# Swapping side chains on a minibinder for biotin carboxyl carrier protein

The starting design was a 63-residue minibinder whose two helices lay against the biotin carboxyl carrier protein of acetyl-CoA carboxylase from Deferribacterales, or possibly one domain of it. All structures here were computed, and every change in binding was predicted rather than measured.

Target sequence: MDLKVIKELVKLIDKSNITEFEYESDTERIYLSKNVEVNVVPNQSASQPVVMQPSEINTKQESDSGEQISSDNAESTKDSNYVEIKSPIVGTFYEAPAPGAEPFVKEGDTVKKGQTLCIIEAMKIMNEIEAEFDCKIIKKVGQNAKPVEYGETIFIVEPL

Starting binder sequence: GDEEKKRIKRYLLRILWRYYMKKMRKIRKKIENADDPEEKERLMEEYRELRREYFELAYLILN

The predicted pose of the binder on its target:
Amino acid sequence: MDLKVIKELVKLIDKSNITEFEYESDTERIYLSKNVEVNVVPNQSASQPVVMQPSEINTKQESDSGEQISSDNAESTKDSNYVEIKSPIVGTFYEAPAPGAEPFVKEGDTVKKGQTLCIIEAMKIMNEIEAEFDCKIIKKVGQNAKPVEYGETIFIVEPL
Amino acid sequence: GDEEKKRIKRYLLRILWRYYMKKMRKIRKKIENADDPEEKERLMEEYRELRREYFELAYLILN
């Protein structure tokens, strides 16, 4: 994790109504809090906010739920190895997490199971569409800000 | 350089995205389970507020 990213995160949270922020990924854990002032410890010779340290990455033993994908079904049919990912709902396709942001994925990208591919927004509810398996993005069929129907193909991928 | 700034913005936006989506998913689940129309409407308003906050912060990151 880059220290500059942490500094920008602190600035952003300071401008927001967030009083406690917690983020955890496979490799990183971040915790920030604004309620340090309640303690009022002036004998600490620091009036600067020392609440932010890009400090130790705590290796926490979570229950390992990583089931290995045992595929004892190795079929030799190679010509049609592509899988279509279809919209599970009617809504509007968005390729990026926000207007002006880079897309979640691009054609040719390799993605891991659980990685967000797009959003389908219905009735102002945002629904993430995640990769169900490790794959390579062959084609992004869905078009940003365009409607999609239930069962409409939004990505074509190649399983890895 | 410009590429490093883009990478920082992308990473920061990803962090923010996951934070807000986690909270919004919890509220969506409560909306699905709510029987009282007044409670459901209150939960929907809370969802919209989080959505608004997210996009405001995302705009700040990108600009």
């Amino acid at each position: 994790m880059d220290l500059k990213v942490i500094k920008e995160l602190v600035k952003l949270i300071d401008k927001s109504n967030i009083t406690e922020f917690e983020y955890e990924s496979d490799t990183e854990r971040i915790y920030l809090s604004k309620n340090v002032e309640v303690n009022v410890v002036p004998n600490q010779s620091a009036s600067q906010p020392v609440v932010m340290q890009p400090s130790e990455i705590n290796t926490k033993q979570e229950s390992d739920s990583g089931e290995q994908i045992s595929s004892d079904n190795a079929e030799s049919t190679k010509d049609s190895n592509y899988v279509e990912i279809k919209s599970p709902i009617v809504g509007t396709f968005y390729e990026a997490p926000a207007p002006g942001a880079e897309p979640f994925v691009k054609e040719g990208d390799t993605v891991k199971k659980g990685q967000t591919l797009c959003i389908i927004e219905a009735m102002k509810i945002m629904n993430e569409i995640e990769a169900e398996f490790d794959c390579k993005i062959i084609k992004k069929v869905g078009q940003n800000a365009k409607p999609v129907e239930y069962g409409e193909t939004i990505f074509i991928v190649e399983p890895l | 350089g410009d590429e490093e700034k883009k990478r920082i913005k992308r990473y920061l936006l990803r962090i923010l995205w996951r934070y807000y989506m986690k909270k919004m998913r919890k509220i969506r689940k409560k909306i699905e389970n709510a029987d009282d129309p007044e409670e459901k409407e209150r939960l929907m308003e809370e969802y919209r507020e989080l959505r608004r906050e997210y996009f405001e912060l995302a705009y700040l990151i990108l600009n």

The binder met two regions of the target. One comprised the loop from Pro97 to Phe104 and the strands and turn from Ile119 to Glu128. There the binder's Trp17 rested among mostly nonpolar side chains, while its Arg10, Arg25 and Arg51 formed salt bridges with the target's Glu102, Glu128 and Glu121, respectively. The other was the target's N-terminal stretch, contacted by binder residues including Ile8, Leu12, Ile15 and Leu57.

Each design was made from, and compared with, the best so far, called the incumbent.

## Arginine in place of Leu57

Leu57, on the binder's second helix, touched the target's Leu12 and Ser16. With arginine there, predicted affinity was essentially unchanged, and the starting design remained the incumbent.

Arg57 found no lasting partner, and the binder moved, losing contacts with the target's Met1, Lys4 and Glu28. That so much could go at no apparent cost suggested these contacts contributed little.

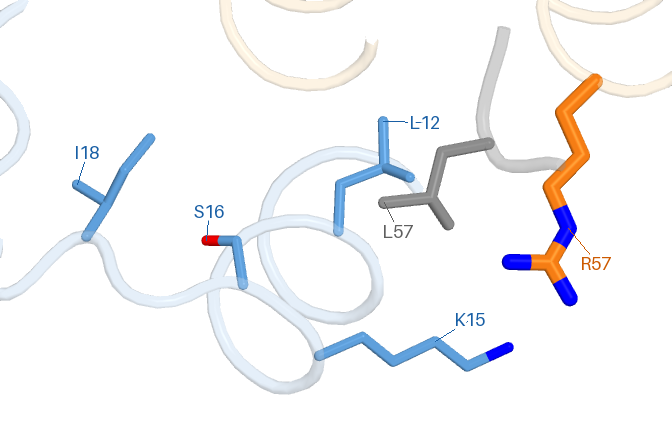
Arginine (orange, the new side chain) in place of binder Leu57 (gray, the old), with the target's Leu12, Lys15, Ser16 and Ile18 in blue. These views use one predicted model apiece and draw its polar contacts as dashes; the text goes by what most predictions agree on, which may be fewer bonds.

## Glutamine in place of Arg10

On the first helix, binder Arg10 lay against the target's Glu102 and formed a salt bridge with it. The glutamine design was a better predicted binder and became the incumbent.

Gln10 hydrogen-bonded to the backbone of the target's Gly100 and Glu102 and touched Ala101. Binder Leu13 and Leu62 also gained contacts with this loop. An exposed salt bridge competes with water and is often worth little, so a shorter, neutral amide that fitted the loop's backbone was plausibly the better partner.

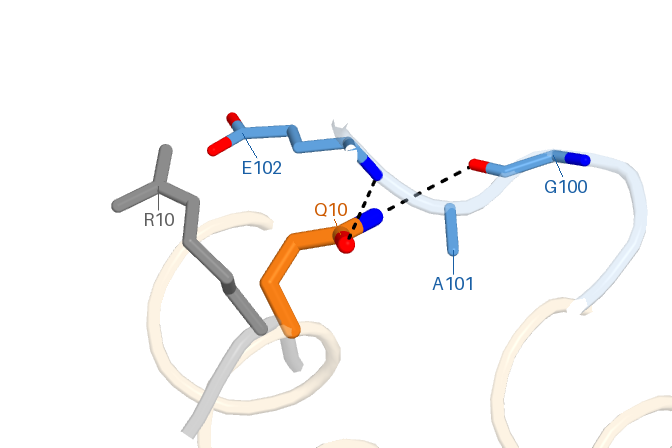
Glutamine in place of binder Arg10, with the target's Gly100, Ala101 and Glu102.

## Glutamine in place of Arg48

Arg48, on the binder's second helix, had no consistent contact with the target. Swapping it for glutamine left the modelled interface about as good as before, and the swap was not kept.

Gln48 did form a hydrogen bond to the backbone of the target's Lys124. A new bond may only repay the cost of displacing water, which could explain the lack of benefit.

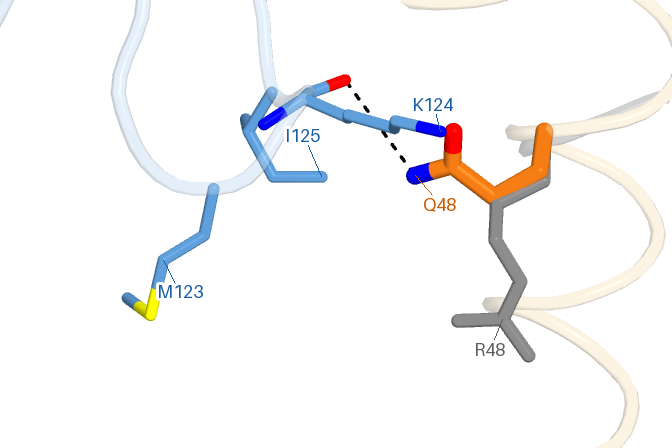
Glutamine in place of binder Arg48, with the target's Met123, Lys124 and Ile125.

## Tyrosine in place of Trp17

Trp17, on the binder's first helix, nestled against the target's Pro97, Phe104, Ile119, Met126 and Glu128. Predicted affinity increased with tyrosine, and this design took over as incumbent.

Tyr17 kept those neighbors except Met126 and hydrogen-bonded to Glu128, as the starting tryptophan had. Binder Arg51 picked up contact with the target's Met126, while binder Met24 lost it. The smaller ring may have fitted more comfortably while presenting its hydroxyl to the carboxylate.

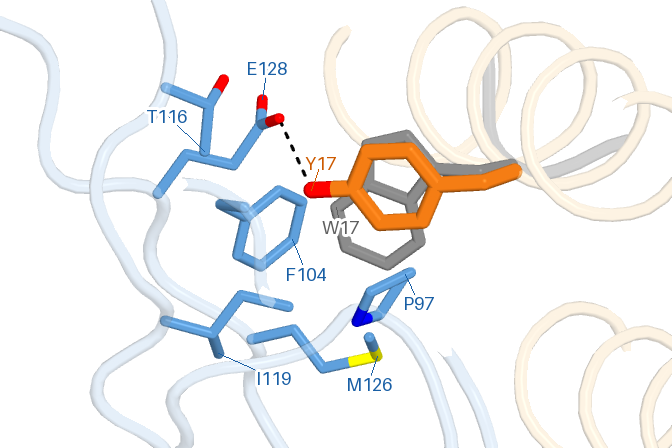
Tyrosine in place of binder Trp17, with the target's Pro97, Phe104, Thr116, Ile119, Met126 and Glu128.

## Isoleucine in place of Leu12

The binder's Leu12, on the first helix, leaned against the target's Glu8, Leu9 and Leu12. Isoleucine made no appreciable difference to predicted affinity, so the incumbent stood.

Ile12 touched the target's Val5 and Glu8 instead. This patch apparently accepted either shape of nonpolar side chain.

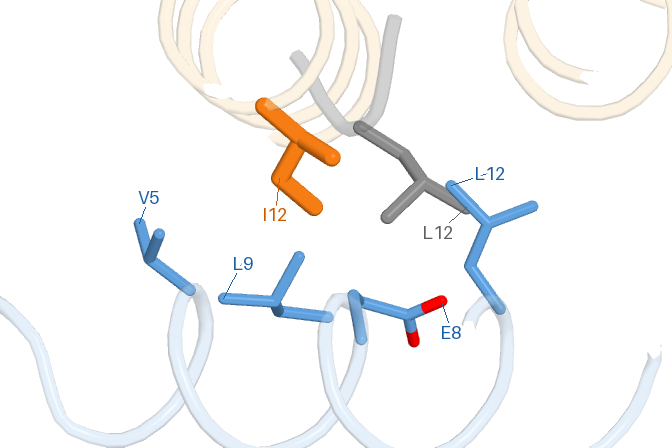
Isoleucine in place of binder Leu12, with the target's Val5, Glu8, Leu9 and Leu12.

## Valine in place of Ile15

One helical turn further on, binder Ile15 contacted the target's Met1, Phe21 and Tyr23. The valine design was neither a better nor a poorer predicted binder, and was set aside.

Val15 still reached Phe21 and Tyr23 but not Met1, and binder Arg14 lost a hydrogen bond to the backbone of the target's Glu102. Neither contact seemed essential.

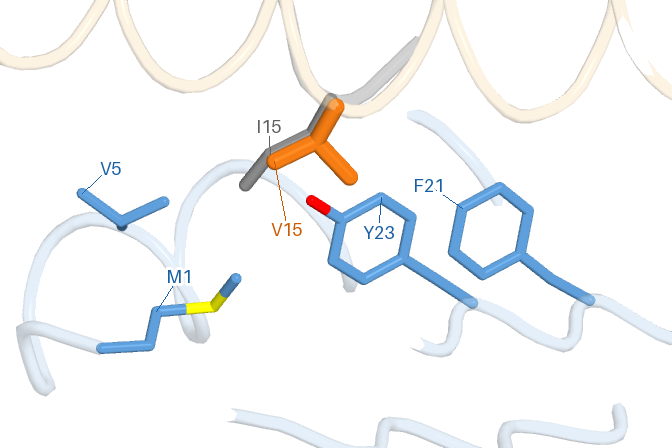
Valine in place of binder Ile15, with the target's Met1, Val5, Phe21 and Tyr23.

## Proline in place of Ile15 and valine in place of Met44

This design changed binder Ile15, beside the target's Met1, Phe21 and Tyr23, together with second-helix Met44, which touched the target's Ile125. The modelled interface deteriorated sharply, and neither swap was retained.

Pro15 kept Phe21 and Tyr23, whereas Val44 fell out of contact. Binder Leu13 and Arg14 lost contacts with the target's loop at Ala98, Glu102 and Pro103. Proline lacks the backbone NH that a helix needs and may have distorted this one, although the shortened side chain at 44 could also have contributed.

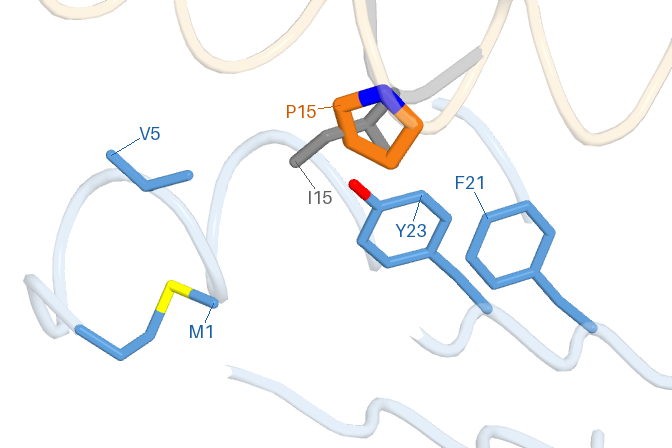
Proline in place of binder Ile15, with the target's Met1, Val5, Phe21 and Tyr23.

## Methionine in place of Glu4, lysine in place of Arg28 and lysine in place of Leu57

On the first helix, binder Glu4 formed a salt bridge with the target's Lys4, and binder Arg28 touched the target's Ile125 while hydrogen-bonding to Asn127 and the Met126 backbone. Binder Leu57 rested against the target's Ser16. Together the swaps increased predicted affinity, and all three passed into the new incumbent.

Met4 and Lys57 had no stable partners, and Lys28 kept only Ile125 and Asn127. Binder Leu12 gained the target's Phe21, but other contacts with the N-terminal stretch disappeared. These changes, mostly losses, did not explain the gain, and no single swap could be credited.

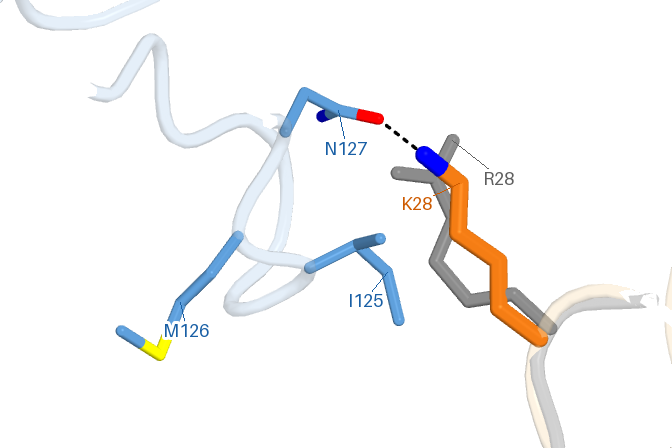
Lysine in place of binder Arg28, with the old binder overlaid on the new pose and the target's Ile125, Met126 and Asn127.

## Histidine in place of Tyr17

Binder Tyr17 sat against the target's Pro97, Phe104 and Ile119 and hydrogen-bonded to Glu128. Histidine gave a poorer predicted binder, so tyrosine stayed.

His17 preserved the hydrogen bond but no longer reached Ile119, and the binder repositioned. The bond alone was apparently insufficient: tryptophan and tyrosine had both also supplied a larger, less polar ring that reached across the site.

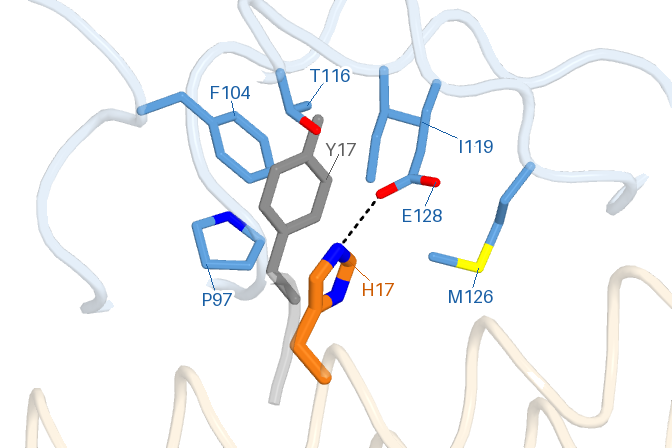
Histidine in place of binder Tyr17, with the target's Pro97, Phe104, Thr116, Ile119, Met126 and Glu128.

## Valine in place of Ile8 and leucine in place of Tyr17

Binder Ile8, early in the first helix, touched the target's Glu8 and Leu12, while binder Tyr17 bridged the target's Pro97, Phe104, Ile119 and Glu128. Predicted affinity decreased steeply with this pair, which was discarded.

Val8 lost its partners and Leu17 retained only Phe104. As the binder shifted, its Gln10 lost the bond to the target's Gly100. Leucine has neither a ring nor a hydrogen-bonding side chain, making it the likelier cause, but the two swaps were not separated.

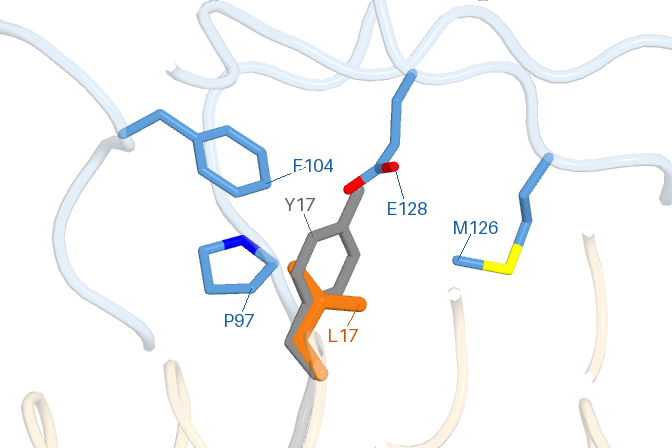
Leucine in place of binder Tyr17, with the old binder overlaid on the new pose and the target's Pro97, Phe104, Met126 and Glu128.

## Glutamine in place of both Ile15 and Arg48

In this incumbent, binder Ile15 touched only the target's Tyr23, and binder Arg48 had no regular partner. With both glutamines the modelled interface improved, and the design became the incumbent.

The binder settled differently, with Gln15 free of lasting contact and Gln48 bonded to the backbone of the target's Lys124. Binder Arg51 also lost a close like-charge approach to Lys124, which may have relieved repulsion. Gln48 alone had made no difference in an earlier incumbent, so the gain could have come from Gln15, the combination or the changed background.

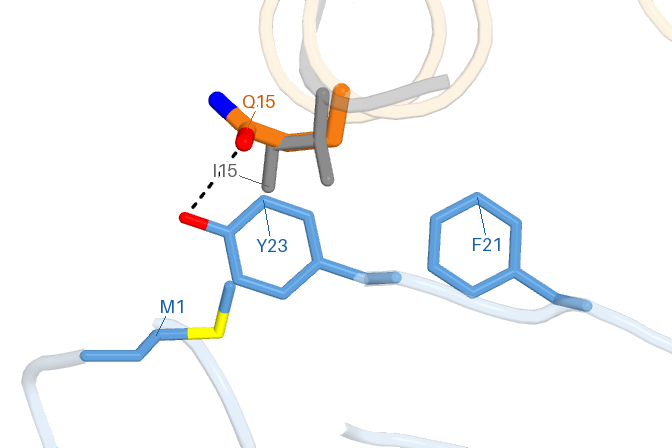
Glutamine in place of binder Ile15, with the target's Met1, Phe21 and Tyr23.

## Methionine in place of Leu13 and tryptophan in place of Tyr54

Both binder residues faced the target's loop. From the first helix, Leu13 touched Ala98 and Ala101; from the second, Tyr54 touched Ala98 and hydrogen-bonded to the Pro97 backbone. The result was a much poorer predicted binder, and the incumbent held.

Met13 kept only Ala101, and Trp54 lay against the target's Pro97 and Met126 without the hydrogen bond. The binder was displaced, its Gln10 losing the target's Gly100 and Ala101, and its Tyr17 losing Ile119. Either swap may have disturbed a close fit around the loop.

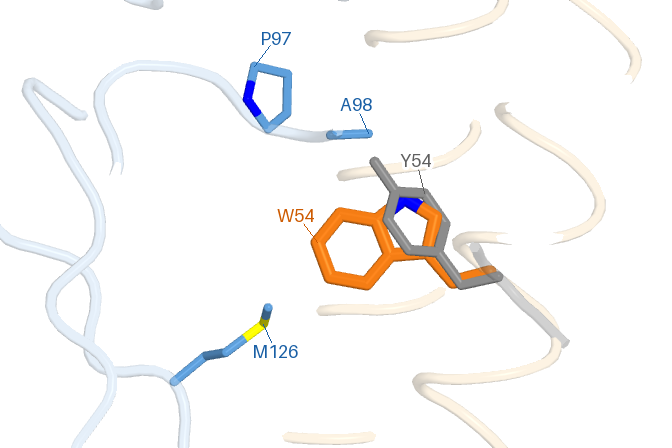
Tryptophan in place of binder Tyr54, with the target's Pro97, Ala98 and Met126.

## Phenylalanine in place of Tyr47

Tyr47, on the binder's second helix, lay against the target's Ile125 and hydrogen-bonded to the Met126 backbone. Phenylalanine caused a large decrease in predicted affinity and was dropped.

Phe47 still touched Ile125, but the bond was gone and the binder moved. Its Met24 regained the target's Met126, evidently without compensating. Because the swap removed only a hydroxyl, it pointed strongly to that bond as an anchor on the strand.

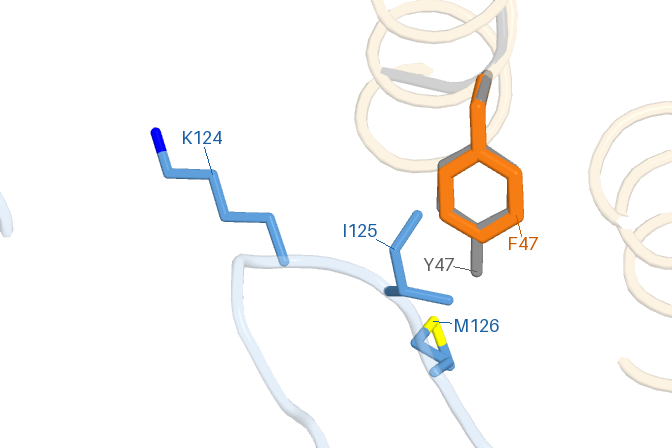
Phenylalanine in place of binder Tyr47, with the old binder overlaid on the new pose and the target's Lys124, Ile125 and Met126.

## Isoleucine in place of Leu60 and tyrosine in place of Leu62

Near the end of the binder's second helix, Leu60 had no persistent contact, while Leu62 touched the target's Gly100 and Ala101. The modelled interface deteriorated markedly, and both leucines were retained.

Ile60 reached the target's Ser16, and Tyr62 kept only Gly100. In the altered pose, binder Leu13 and Phe55 both lost the target's Ala98. The bulky tyrosine may have pushed the loop away, though isoleucine, which suits a helix less well than leucine, could have shared the blame.

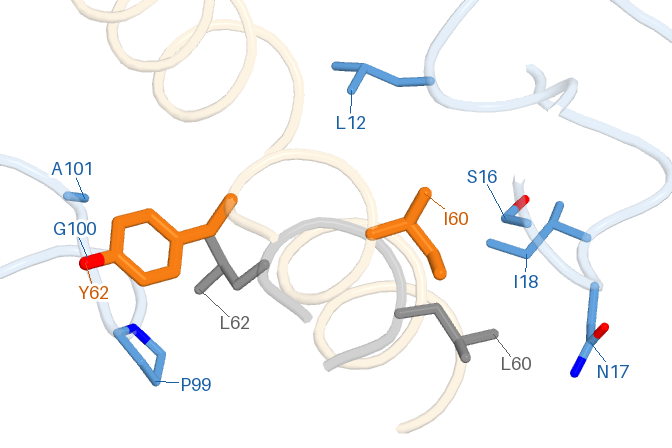
Isoleucine and tyrosine in place of binder Leu60 and Leu62, with the target's Leu12, Ser16, Asn17, Ile18, Pro99, Gly100 and Ala101.

## Valine in place of Ile27

Ile27, on the binder's first helix, had no sustained contact with the target. Predicted affinity stayed about level with valine, and the incumbent was kept.

Val27 made no such contact either, although the binder moved and its Leu12 regained the target's Phe21. A conservative swap away from the interface probably had little to act on.

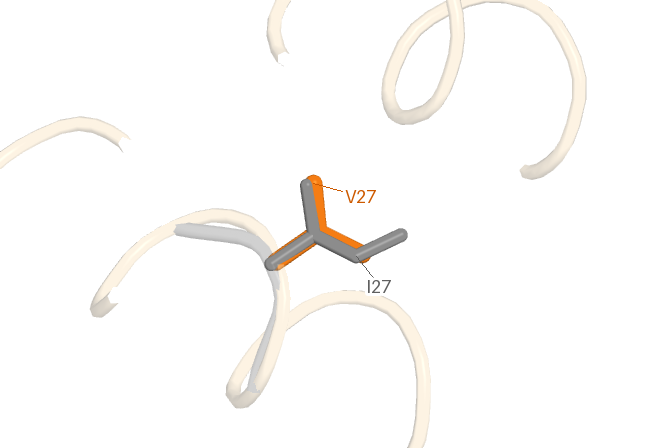
Valine in place of binder Ile27, with the old binder overlaid on the new pose and no target residue near enough to draw.

## Proline in place of Gln15

Binder Gln15 sat within the first helix without a steady target partner. Proline made the design a far poorer predicted binder and was not adopted.

Pro15 touched the target's Tyr23, but the binder shifted, its Gln10 losing the bond to the target's Gly100 and its Leu13 losing Ala98. Isoleucine, valine and glutamine had all been tolerated here, so the damage probably came from proline's effect on the helix that held the loop-binding residues.

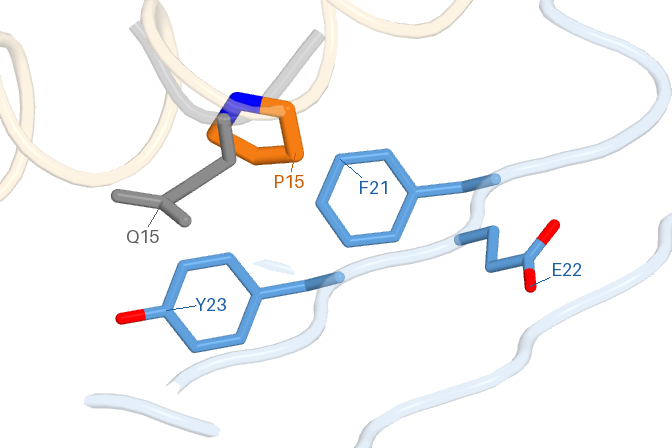
Proline in place of binder Gln15, with the target's Phe21, Glu22 and Tyr23.

## The resulting design

The best design was the one that introduced Gln15 and Gln48, and it also carried Met4, Gln10, Tyr17, Lys28 and Lys57. It was a far better predicted binder than the start, with a confidently modelled interface.

Final binder sequence: GDEMKKRIKQYLLRQLYRYYMKKMRKIKKKIENADDPEEKERLMEEYQELRREYFEKAYLILN

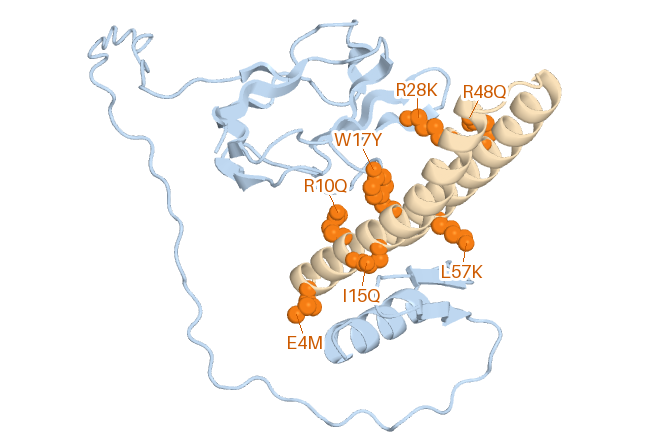
The whole final complex, with the target in pale blue, the binder in pale orange and side chains that differ from the start as orange spheres.

## What this target wants from a binder

The predictions favored a binder centered on the target's Pro97 to Phe104 loop and Ile119 to Glu128 segment. Single swaps gave the clearest preferences: glutamine at binder position 10 to bond with the loop backbone, tyrosine at 17 to cover the nonpolar site and reach the target's Glu128, and tyrosine at 47 to bond with the target's Met126 backbone.

Binder Leu13, Tyr54 and Leu62 also lined the loop and seemed worth keeping, though they were changed only in paired swaps. Other binder residues had no isolated test: Met21, Met44 and Phe55 supplied nonpolar contact, Lys28 bonded to the target's Asn127, and Arg25 and Arg51 paired with the target's Glu128 and Glu121. Contacts with the target's N-terminal stretch appeared largely dispensable.

The predictions argued against proline within the first helix, a small ring or aliphatic side chain at binder position 17, removing the hydroxyl at 47 and, less certainly, extra bulk at 54 or 62.